How does a small protein hold on to a surface made of loops? The target here, a DUF6970 domain-containing protein from Bacteroidota, poses that problem. Its site sets three aromatic residues (F40, F41 and F59) among charges of both signs: D39 and D64 are negative, K62 and K66 positive. Glycines G58, G61 and G63 offer almost no side chain to grip, while L51, H54, T60 and M65 add a mixture of greasy and polar surface. A binder has to cover the rings without stranding its own charges or leaving the target's unanswered.

Target sequence: MQTLIKKFEAEKVQNPPRSIYSYTYKSKTVYYVTAPCCDFFTDLYDENCNLIGHPDGGFTGKGDMKMPDFEKEKSNEKLIWTDSRK

The binder is a 92-residue minibinder, and its first version is the first working design.

Starting binder sequence: GKAELRRETEESLAASEKALAAKLAAGEKLSPSEAGMPEPSEEDKREVLRKRTVNALIQNLRQQRENAGSPNVTIAMLRERIAMQRFMLANL

Here is the predicted structure of the unmutated complex.
Amino acid sequence: MQTLIKKFEAEKVQNPPRSIYSYTYKSKTVYYVTAPCCDFFTDLYDENCNLIGHPDGGFTGKGDMKMPDFEKEKSNEKLIWTDSRK
Amino acid sequence: GKAELRRETEESLAASEKALAAKLAAGEKLSPSEAGMPEPSEEDKREVLRKRTVNALIQNLRQQRENAGSPNVTIAMLRERIAMQRFMLANL
């Protein structure tokens, strides 16, 4: 998780800033990273910070269309980090 | 209007195709997490056209043209853009 934060701190600051949320999904902790703008995908990482997909975002808003159940099945939302840089 | 929207779509498509070709020529590959990602369905593409105003679409297309070469724009994003941009040209 700190590795993921360090990755985004190395990027240019975004507007709106990125945020990372944790959720329980399929009985495991996952990390959701918001899209910086517009037609970018959101990212979903497993508990080991491996990218597992894009649940939403993109030009259509449907992400990678591999996790249609994510919105319905996610629970236990917690805000982990918001990029505070300007 | 619709003529400006068509022109912006054509220009943005050209930029997206150029950017994708450049990434492929440089040896960039789809990430494992993006492999096998389906193209947007026709209904999803119609929904974009139905829900967005002409001005919103024009602004989206201008941003896409301007950022097509950005390292933050992935092969998967460019493929999605191209699919939608081609759909728009066929249906505008």
């Amino acid at each position: 998780m700190q590795t993921l934060i360090k990755k985004f701190e190395a990027e240019k600051v975004q507007n709106p800033p990125r945020s990372i949320y944790s959720y329980t999904y399929k009985s495991k902790t996952v990390y959701y990273v918001t899209a910086p703008c517009c037609d970018f995908f959101t990212d979903l990482y497993d508990e080991n910070c491996n990218l597992i997909g894009h649940p939403d975002g993109g030009f259509t808003g449907k992400g990678d269309m591999k996790m249609p159940d994510f919105e319905k099945e996610k629970s236990n939302e917690k805000l982990i980090w918001t990029d505070s840089r300007k | 209007g619709k003529a400006e929207l068509r022109r912006e779509t054509e220009e943005s498509l050209a930029a997206s195709e150029k950017a994708l070709a450049a990434k492929l020529a440089a040896g960039e590959k789809l990430s494992p997490s993006e492999a096998g990602m389906p193209e947007p369905s026709e209904e999803d593409k119609r929904e974009v056209l139905r829900k967005r105003t002409v001005n919103a679409l024009i602004q989206n297309l201008r941003q896409q043209r301007e950022n097509a070469g950005s390292p933050n724009v992935t092969i998967a994003m460019l493929r999605e853009r191209i699919a939608m941009q081609r759909f728009m040209l066929a249906n505008l």

Every structure and every outcome below is computed by a structure prediction model, and no experiment has tested any of them. Each mutant is compared with the working design of its moment. Try to answer before reading on.

If N60I+Q64R went into helix 3 of the binder, would the complex with the target be more or less stable?

Prediction: Less stable, so the working design stays as it is. In that design, binder Q64 hydrogen-bonds to target D39 and lies against target F59, while N60 only grazes D39. The model cannot place either replacement reliably, so the new contacts are unknown. An arginine might be expected to suit D39, yet opposite charge alone evidently does not rescue this pair, and the two effects cannot be separated.

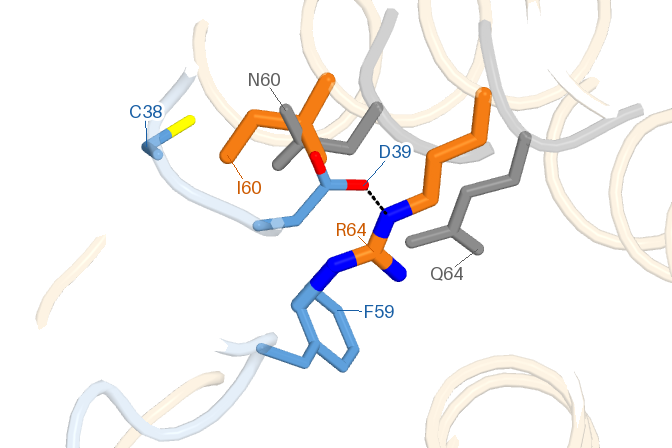
Close-up of N60I and Q64R with target residues C38, D39 and F59; the old side chains are gray, the new ones orange and the target's residues blue. Here and below, any dashes link polar atoms that lie close in one sampled model; the text counts only contacts that most of the models share.

Is the E80R mutant, changed in helix 4, going to bind the target worse?

Prediction: Yes, worse, and the replacement is not kept. Binder E80 rests against target F41, G58 and F59 and hydrogen-bonds to the backbone of F59. R80 has no dependable placement in the model. A likely reason is that a large, positively charged side chain suits this ring-and-glycine surface poorly.

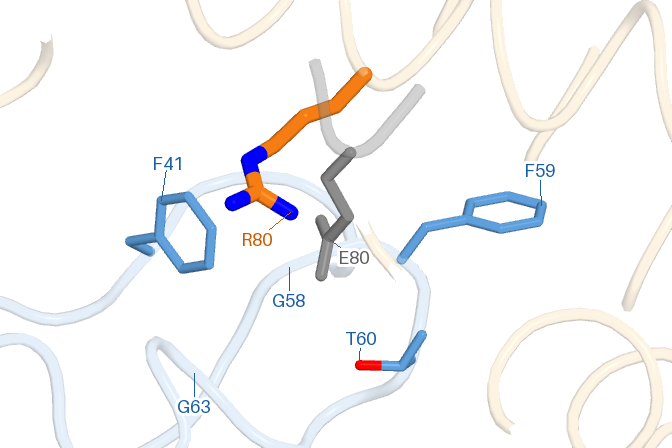
Close-up of E80R with target residues F41, G58, F59, T60 and G63.

Pick the right word for the binding of the Q64M+N67S+A90K mutant, with two replacements in helix 3 and one in helix 4: stronger or weaker?

Prediction: Neither; about equal, so nothing is carried forward. M64 gives up Q64's hydrogen bond to target D39 but still lies against D39 and F59. Greasy contact probably makes up for the lost polar one. N67 merely brushes target F40, and S67 loses even that; position 90 touches nothing lasting before or after.

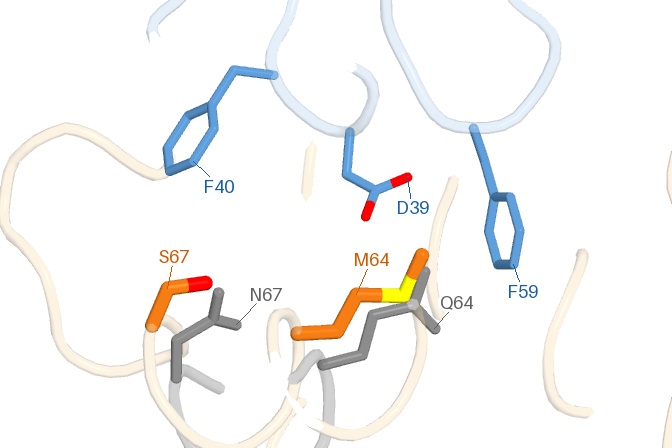
Close-up of Q64M and N67S with target residues D39, F40 and F59.

Consider Q64M+A68S+N72E, two replacements in helix 3 and one in the loop after it. Does the trio raise, lower, or preserve binding to the target?

Prediction: Preserves it, roughly, and the working design does not change. M64 again exchanges a hydrogen bond to target D39 for contact with D39 and F59. N72 makes only light contact with target Q14 and F40, whereas E72 hydrogen-bonds to Q14 and settles against F40. Position 68 stays out of the interface. The extra contacts at 72 bring no visible gain, and the contacts do not say why.

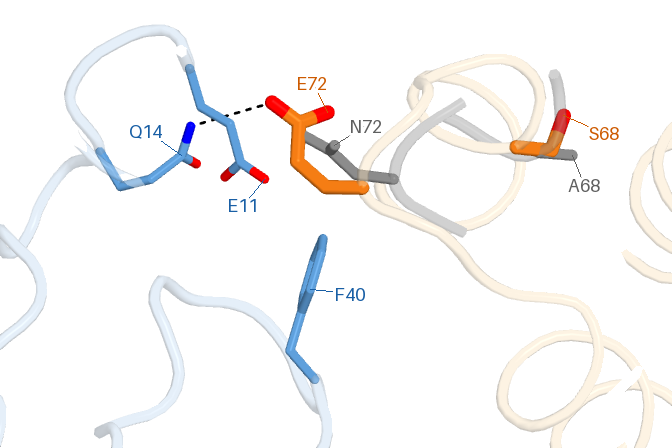
Close-up of N72E and A68S with target residues E11, Q14 and F40.

Does E34Q+Q64M+N72K, with position 34 in a loop near the binder's start, reduce binding to the target?

Prediction: No, it increases it, and by a large margin. Binder E34 hydrogen-bonds to target H54; Q34 loses that bond but touches both F41 and H54. K72 lies against F40, and M64 covers D39 and F59. Elsewhere, S33 now hydrogen-bonds to H54, and E47 forms a salt bridge with K62. Removing a negative charge beside F41 may help, but the three replacements arrive together and none can claim the gain. This mutant becomes the working design, carrying Q34, M64 and K72 forward.

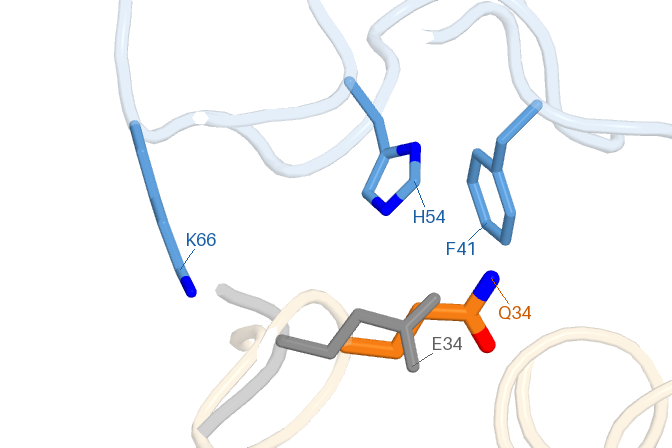
Close-up of E34Q with target residues F41, H54 and K66.

If S33A+Q34E+M77F went into the binder, altering two neighboring loop residues and one in helix 4, would the complex be more or less stable?

Prediction: Less stable, so Q34, S33 and M77 remain. A33 loses the serine's hydrogen bond to target H54, though its backbone now bonds to K66. E34 regains its own bond to H54 but leaves F41. F77 keeps M77's contacts with D39, F40 and F41. Salt bridges from binder E47 to K62 and from R81 to D39 also disappear, while R52 gains one with D39. The loss may reflect poorer charge pairing overall, but no single replacement can be blamed.

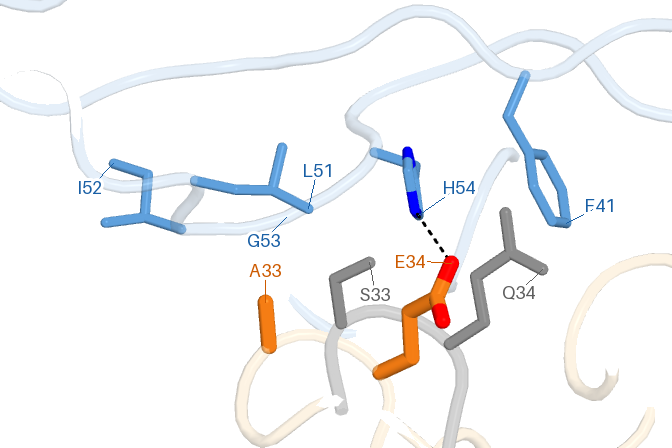
Close-up of S33A and Q34E with target residues F41, L51, I52, G53 and H54.

Is the M77V+M84N mutant, with both replacements in helix 4, going to bind the target worse?

Prediction: Yes, much worse, and the working design is unchanged. M77 lies against target D39, F40 and F41; V77 is left with only a slight touch on D39. N84 still meets F59, as M84 does. Valine is probably too short to cover the two rings, though the pair is not tested separately. S33 also loses its contacts with L51 and H54.

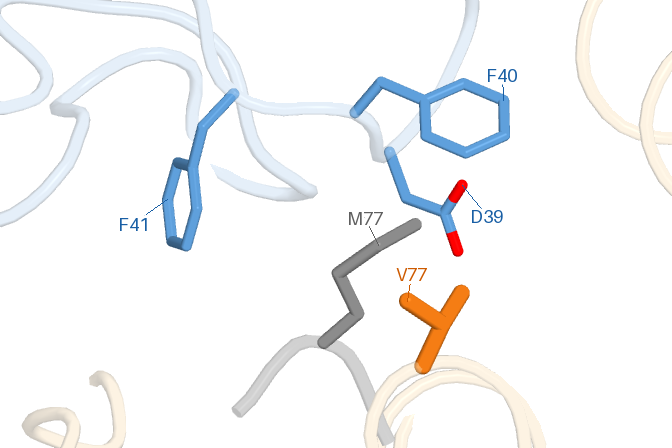
Close-up of M77V with target residues D39, F40 and F41.

Pick the right word for the binding of the Q34F+A35D mutant, two neighboring replacements in the loop: stronger or weaker?

Prediction: Stronger, by a clear step. F34 touches the same target residues as Q34, F41 and H54, and D35 keeps the backbone hydrogen bond to K66. S33 adds a backbone bond to K66, and D44 gains a salt bridge with K62, while P40 and D44 leave T60. An aromatic side chain plausibly suits F41 and H54 better than an amide, but A35D may contribute too. Both F34 and D35 enter the working design.

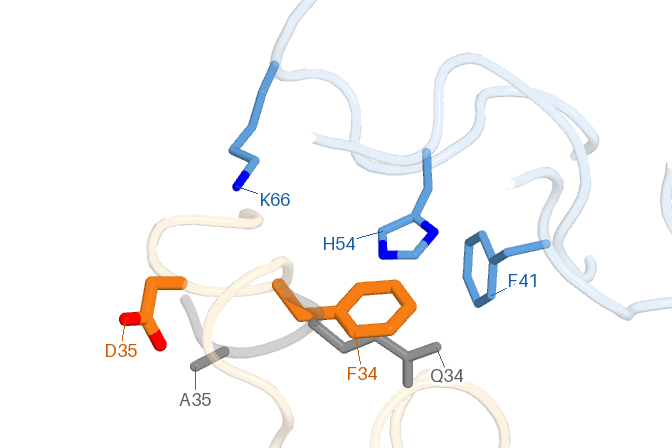
Close-up of Q34F and A35D with target residues F41, H54 and K66.

Consider N67M in helix 3. Does it raise, lower, or preserve binding to the target?

Prediction: Lowers it, heavily, so N67 stays. The result is a useful surprise, because M67 lies properly against target F40, which N67 only grazes. In exchange, M77 loses contact with D39 and R81 loses its salt bridge there, although R52 picks one up. The bulkier side chain may disturb its neighbors, but the contacts do not fully explain so large a drop.

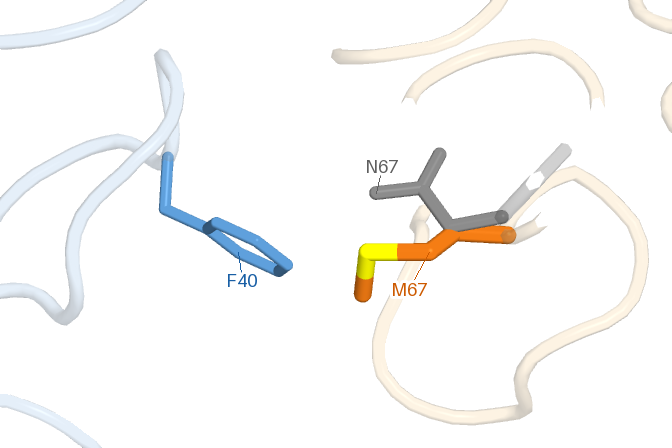
Close-up of N67M with target residue F40.

Does F34E+P38D+R52Q, three replacements in loops, reduce binding to the target?

Prediction: Yes, it reduces it greatly, and none is kept. E34 bonds to target H54 but gives up F41. D38 hardly reaches M65, which P38 covers. Q52 loses both R52's hydrogen bond to the backbone of F59 and its contact with that ring. Two added negative charges and one lost positive charge probably suit this surface badly, but the shares of blame are unknown.

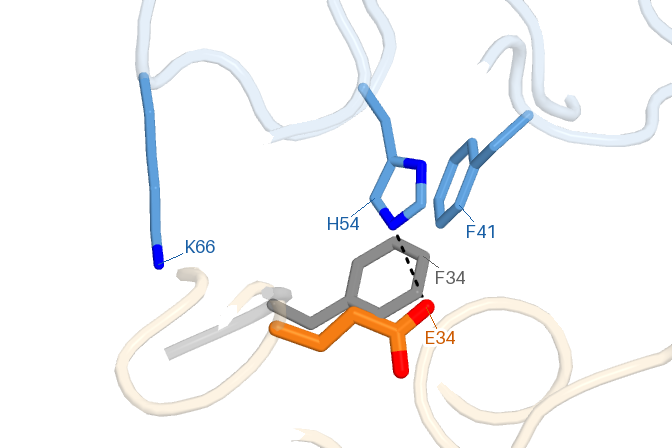
Close-up of F34E with target residues F41, H54 and K66.

If F34E+E39L went into the loop, would the complex with the target be more or less stable?

Prediction: Much less stable, leaving the working design as it was. E34 again holds target H54 by a hydrogen bond and lets go of F41. L39 makes only faint contact with M65, where E39 has no lasting contact at all. S33 also loses H54, although L61 gains F59 and N67 gains F40. A charged side chain in place of the ring is a reasonable suspect, with E39L not cleared.

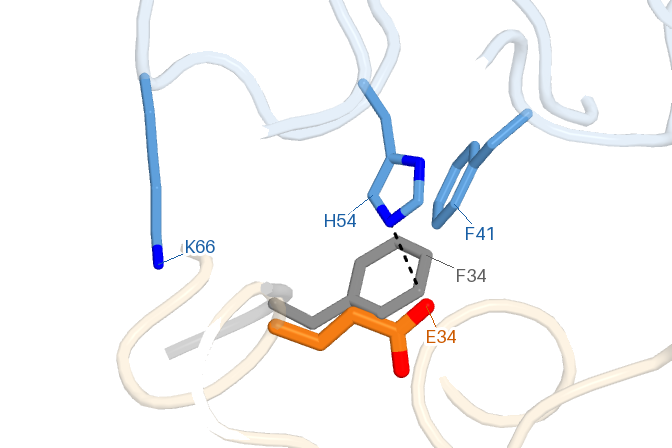
Close-up of F34E with target residues F41, H54 and K66.

Is the P38L+V48E mutant, changed in the loop and in helix 2, going to bind the target worse?

Prediction: Yes, worse, so P38 and V48 stay. The direct contacts look respectable: L38 still meets target M65 and adds a backbone-to-backbone hydrogen bond with D64, while E48 touches F59 as well as V48's partner, T60. The losses lie elsewhere, where M64 leaves D39 and V73 leaves F40. Putting a negative charge against F59 may be costly, but the pair cannot be untangled.

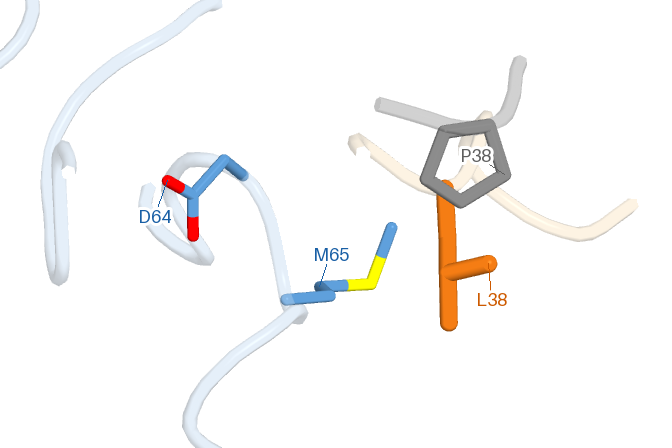
Close-up of P38L with target residues D64 and M65.

Pick the right word for the binding of the D35P+E39Y mutant, two more loop replacements: stronger or weaker?

Prediction: Weaker, by a large margin, and D35 and E39 are retained. D35 holds target K66 through its backbone, while E39 has no lasting contact. Neither new residue can be placed with any assurance. Proline restricts the backbone, which may matter at a position that works through its backbone, but E39Y could share the blame.

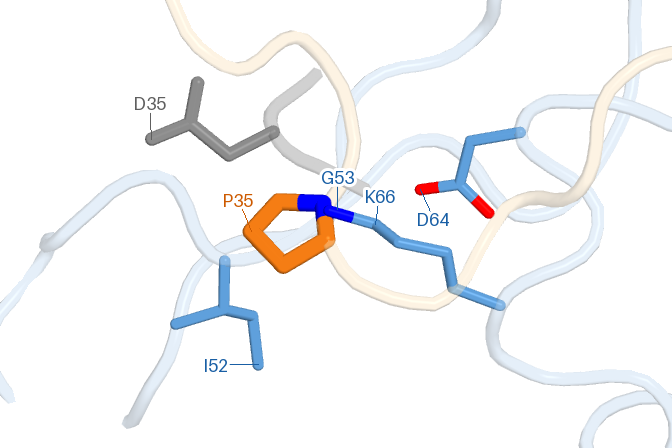
Close-up of D35P with target residues I52, G53, D64 and K66, the variant laid onto the earlier design's pose.

Consider F34M+D44E+E80R, spread over the loop, helix 2 and helix 4. Does the trio raise, lower, or preserve binding to the target?

Prediction: Lowers it, by a lot, so the working design stands. It has F34 on target F41 and H54, D44 in a salt bridge with K62, and E80 on G58 and F59. The model offers no trustworthy position for any of the three replacements. E80R is also predicted to weaken the starting design on its own, so its positive charge is a suspect here, but F34M and D44E remain unresolved.

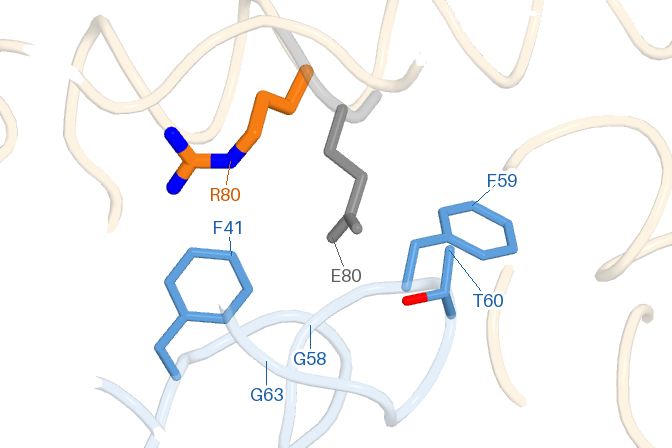
Close-up of E80R with target residues F41, G58, F59, T60 and G63.

Does E80M in helix 4 reduce binding to the target?

Prediction: No, it increases it, clearly. M80 gives up E80's hydrogen bond to the backbone of target F59 but keeps its contact with G58 and F59. Because this replacement is made alone, the gain belongs to it. An uncharged, greasy side chain probably suits F59 better than a charged one. Around it, F34 reaches D64, P40 reaches M65 and L61 reaches F59, while D44 loses its salt bridge with K62. M80 joins the working design.

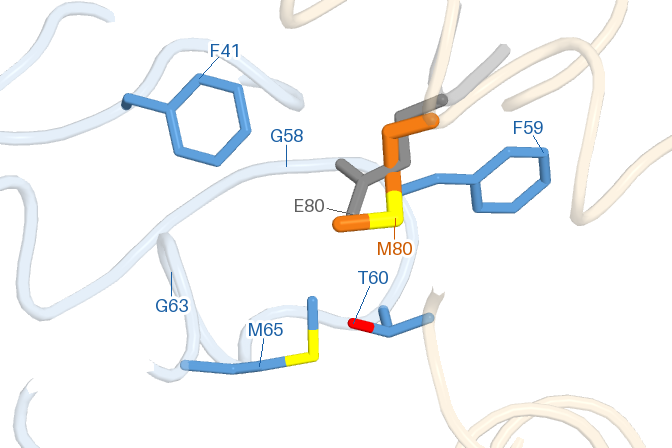
Close-up of E80M with target residues F41, G58, F59, T60, G63 and M65.

If F34E+M77F went into the binder, one in the loop and one in helix 4, would the complex be more or less stable?

Prediction: Much less stable, and neither is carried forward. F34 touches target F41, H54 and D64; E34 keeps only a weak hold on H54 and K66. F77 retains M77's contacts with D39, F40 and F41. The whole binder shifts, and S33 and D35 lose their hydrogen bonds to H54 and K66. Losing the ring at 34 may loosen this loop, but M77F is there too.

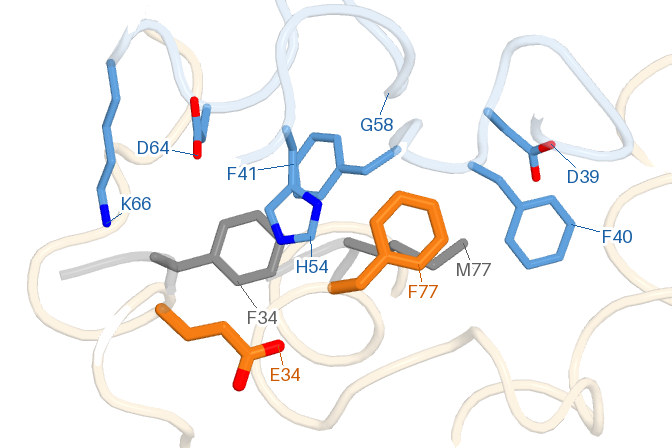
Close-up of M77F and F34E with target residues D39, F40, F41, H54, G58, D64 and K66.

Is the M77F mutant, with that helix 4 replacement alone, going to bind the target worse?

Prediction: Yes, far worse, so M77 stays. This time the loss belongs to a single replacement. F77 still covers target F40 and F41 but leaves D39; F34 also drops D64, P40 drops M65 and M80 drops G58. The bulky, rigid ring probably fits here less well than methionine's flexible chain, even against aromatic neighbors.

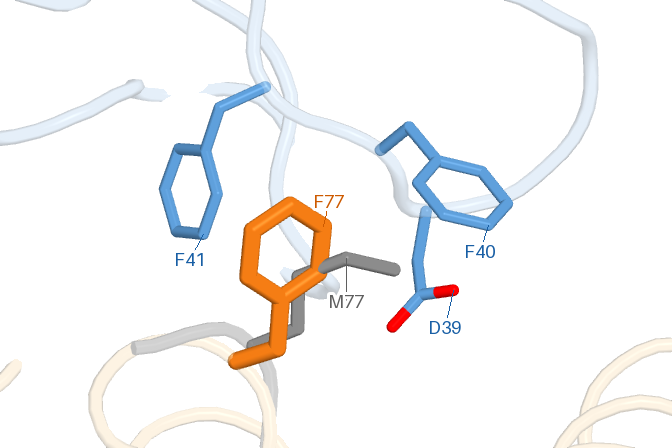
Close-up of M77F with target residues D39, F40 and F41.

Pick the right word for the binding of the S33A+N67M+M77F mutant, with replacements in the loop, helix 3 and helix 4: stronger or weaker?

Prediction: Weaker, by a wide margin, and the working design is unchanged. S33 touches target L51 and H54, with hydrogen bonds to H54 and, through its backbone, to K66; M77 covers D39, F40 and F41. The model cannot settle any of the replacements. M77F alone is already predicted to be very costly, as is N67M in an earlier working design, so added bulk is a likely cause. The part played by S33A stays unknown.

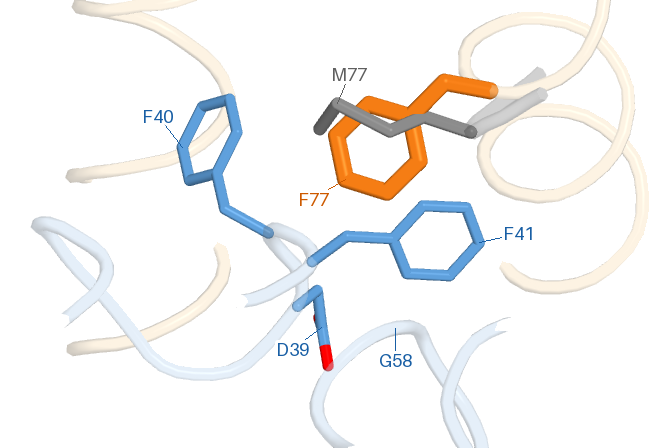
Close-up of M77F with target residues D39, F40, F41 and G58.

The best design overall is therefore the one carrying E34F+A35D+Q64M+N72K+E80M relative to the start. It is predicted to bind far better than the starting design, through an interface the model places with confidence.

Final binder sequence: GKAELRRETEESLAASEKALAAKLAAGEKLSPSFDGMPEPSEEDKREVLRKRTVNALIQNLRQMRENAGSPKVTIAMLRMRIAMQRFMLANL

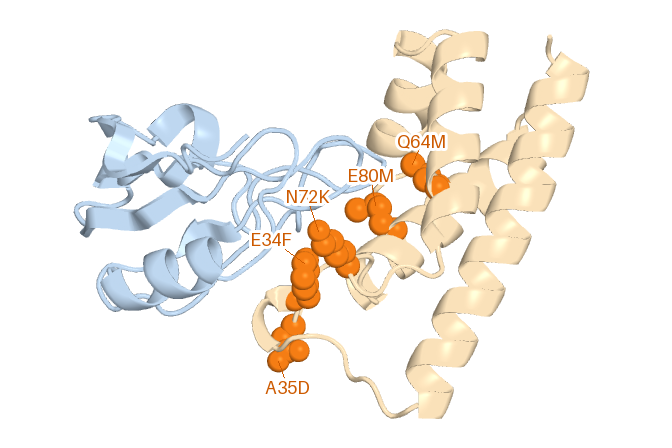
The whole final complex, with the target in pale blue, the binder in pale orange and the side chains that differ from the start as orange spheres.

What, then, does this target want from a binder? The predictions favor uncharged, greasy cover over its rings. The firmest evidence is at position 80, where methionine beats glutamate on its own against G58 and F59, and arginine alone is harmful. At position 77, methionine is favored against D39, F40 and F41: phenylalanine alone is very costly, and valine fares badly alongside M84N. Position 67 favors a modest side chain, since methionine alone costs much despite touching F40.

Other lessons are less certain. Position 34 appears to want an aromatic side chain against F41 and H54; glutamate there always accompanies a loss, but never as the only replacement. M64 is at least tolerated beside D39 and F59, and K72 against F40 belongs to a strongly improved trio. The loop from S33 to P40 seems worth preserving: S33 and D35 hold H54 and K66, P38 and P40 cover M65, and proline at 35 looks risky.

Charges are favored where they have partners, as with E47 for K62 and R81 for D39, while R52 serves by bonding to the backbone of F59. The predictions advise against positive charge at 80, extra bulk at 67 or 77, and judging a replacement by its own new contacts alone.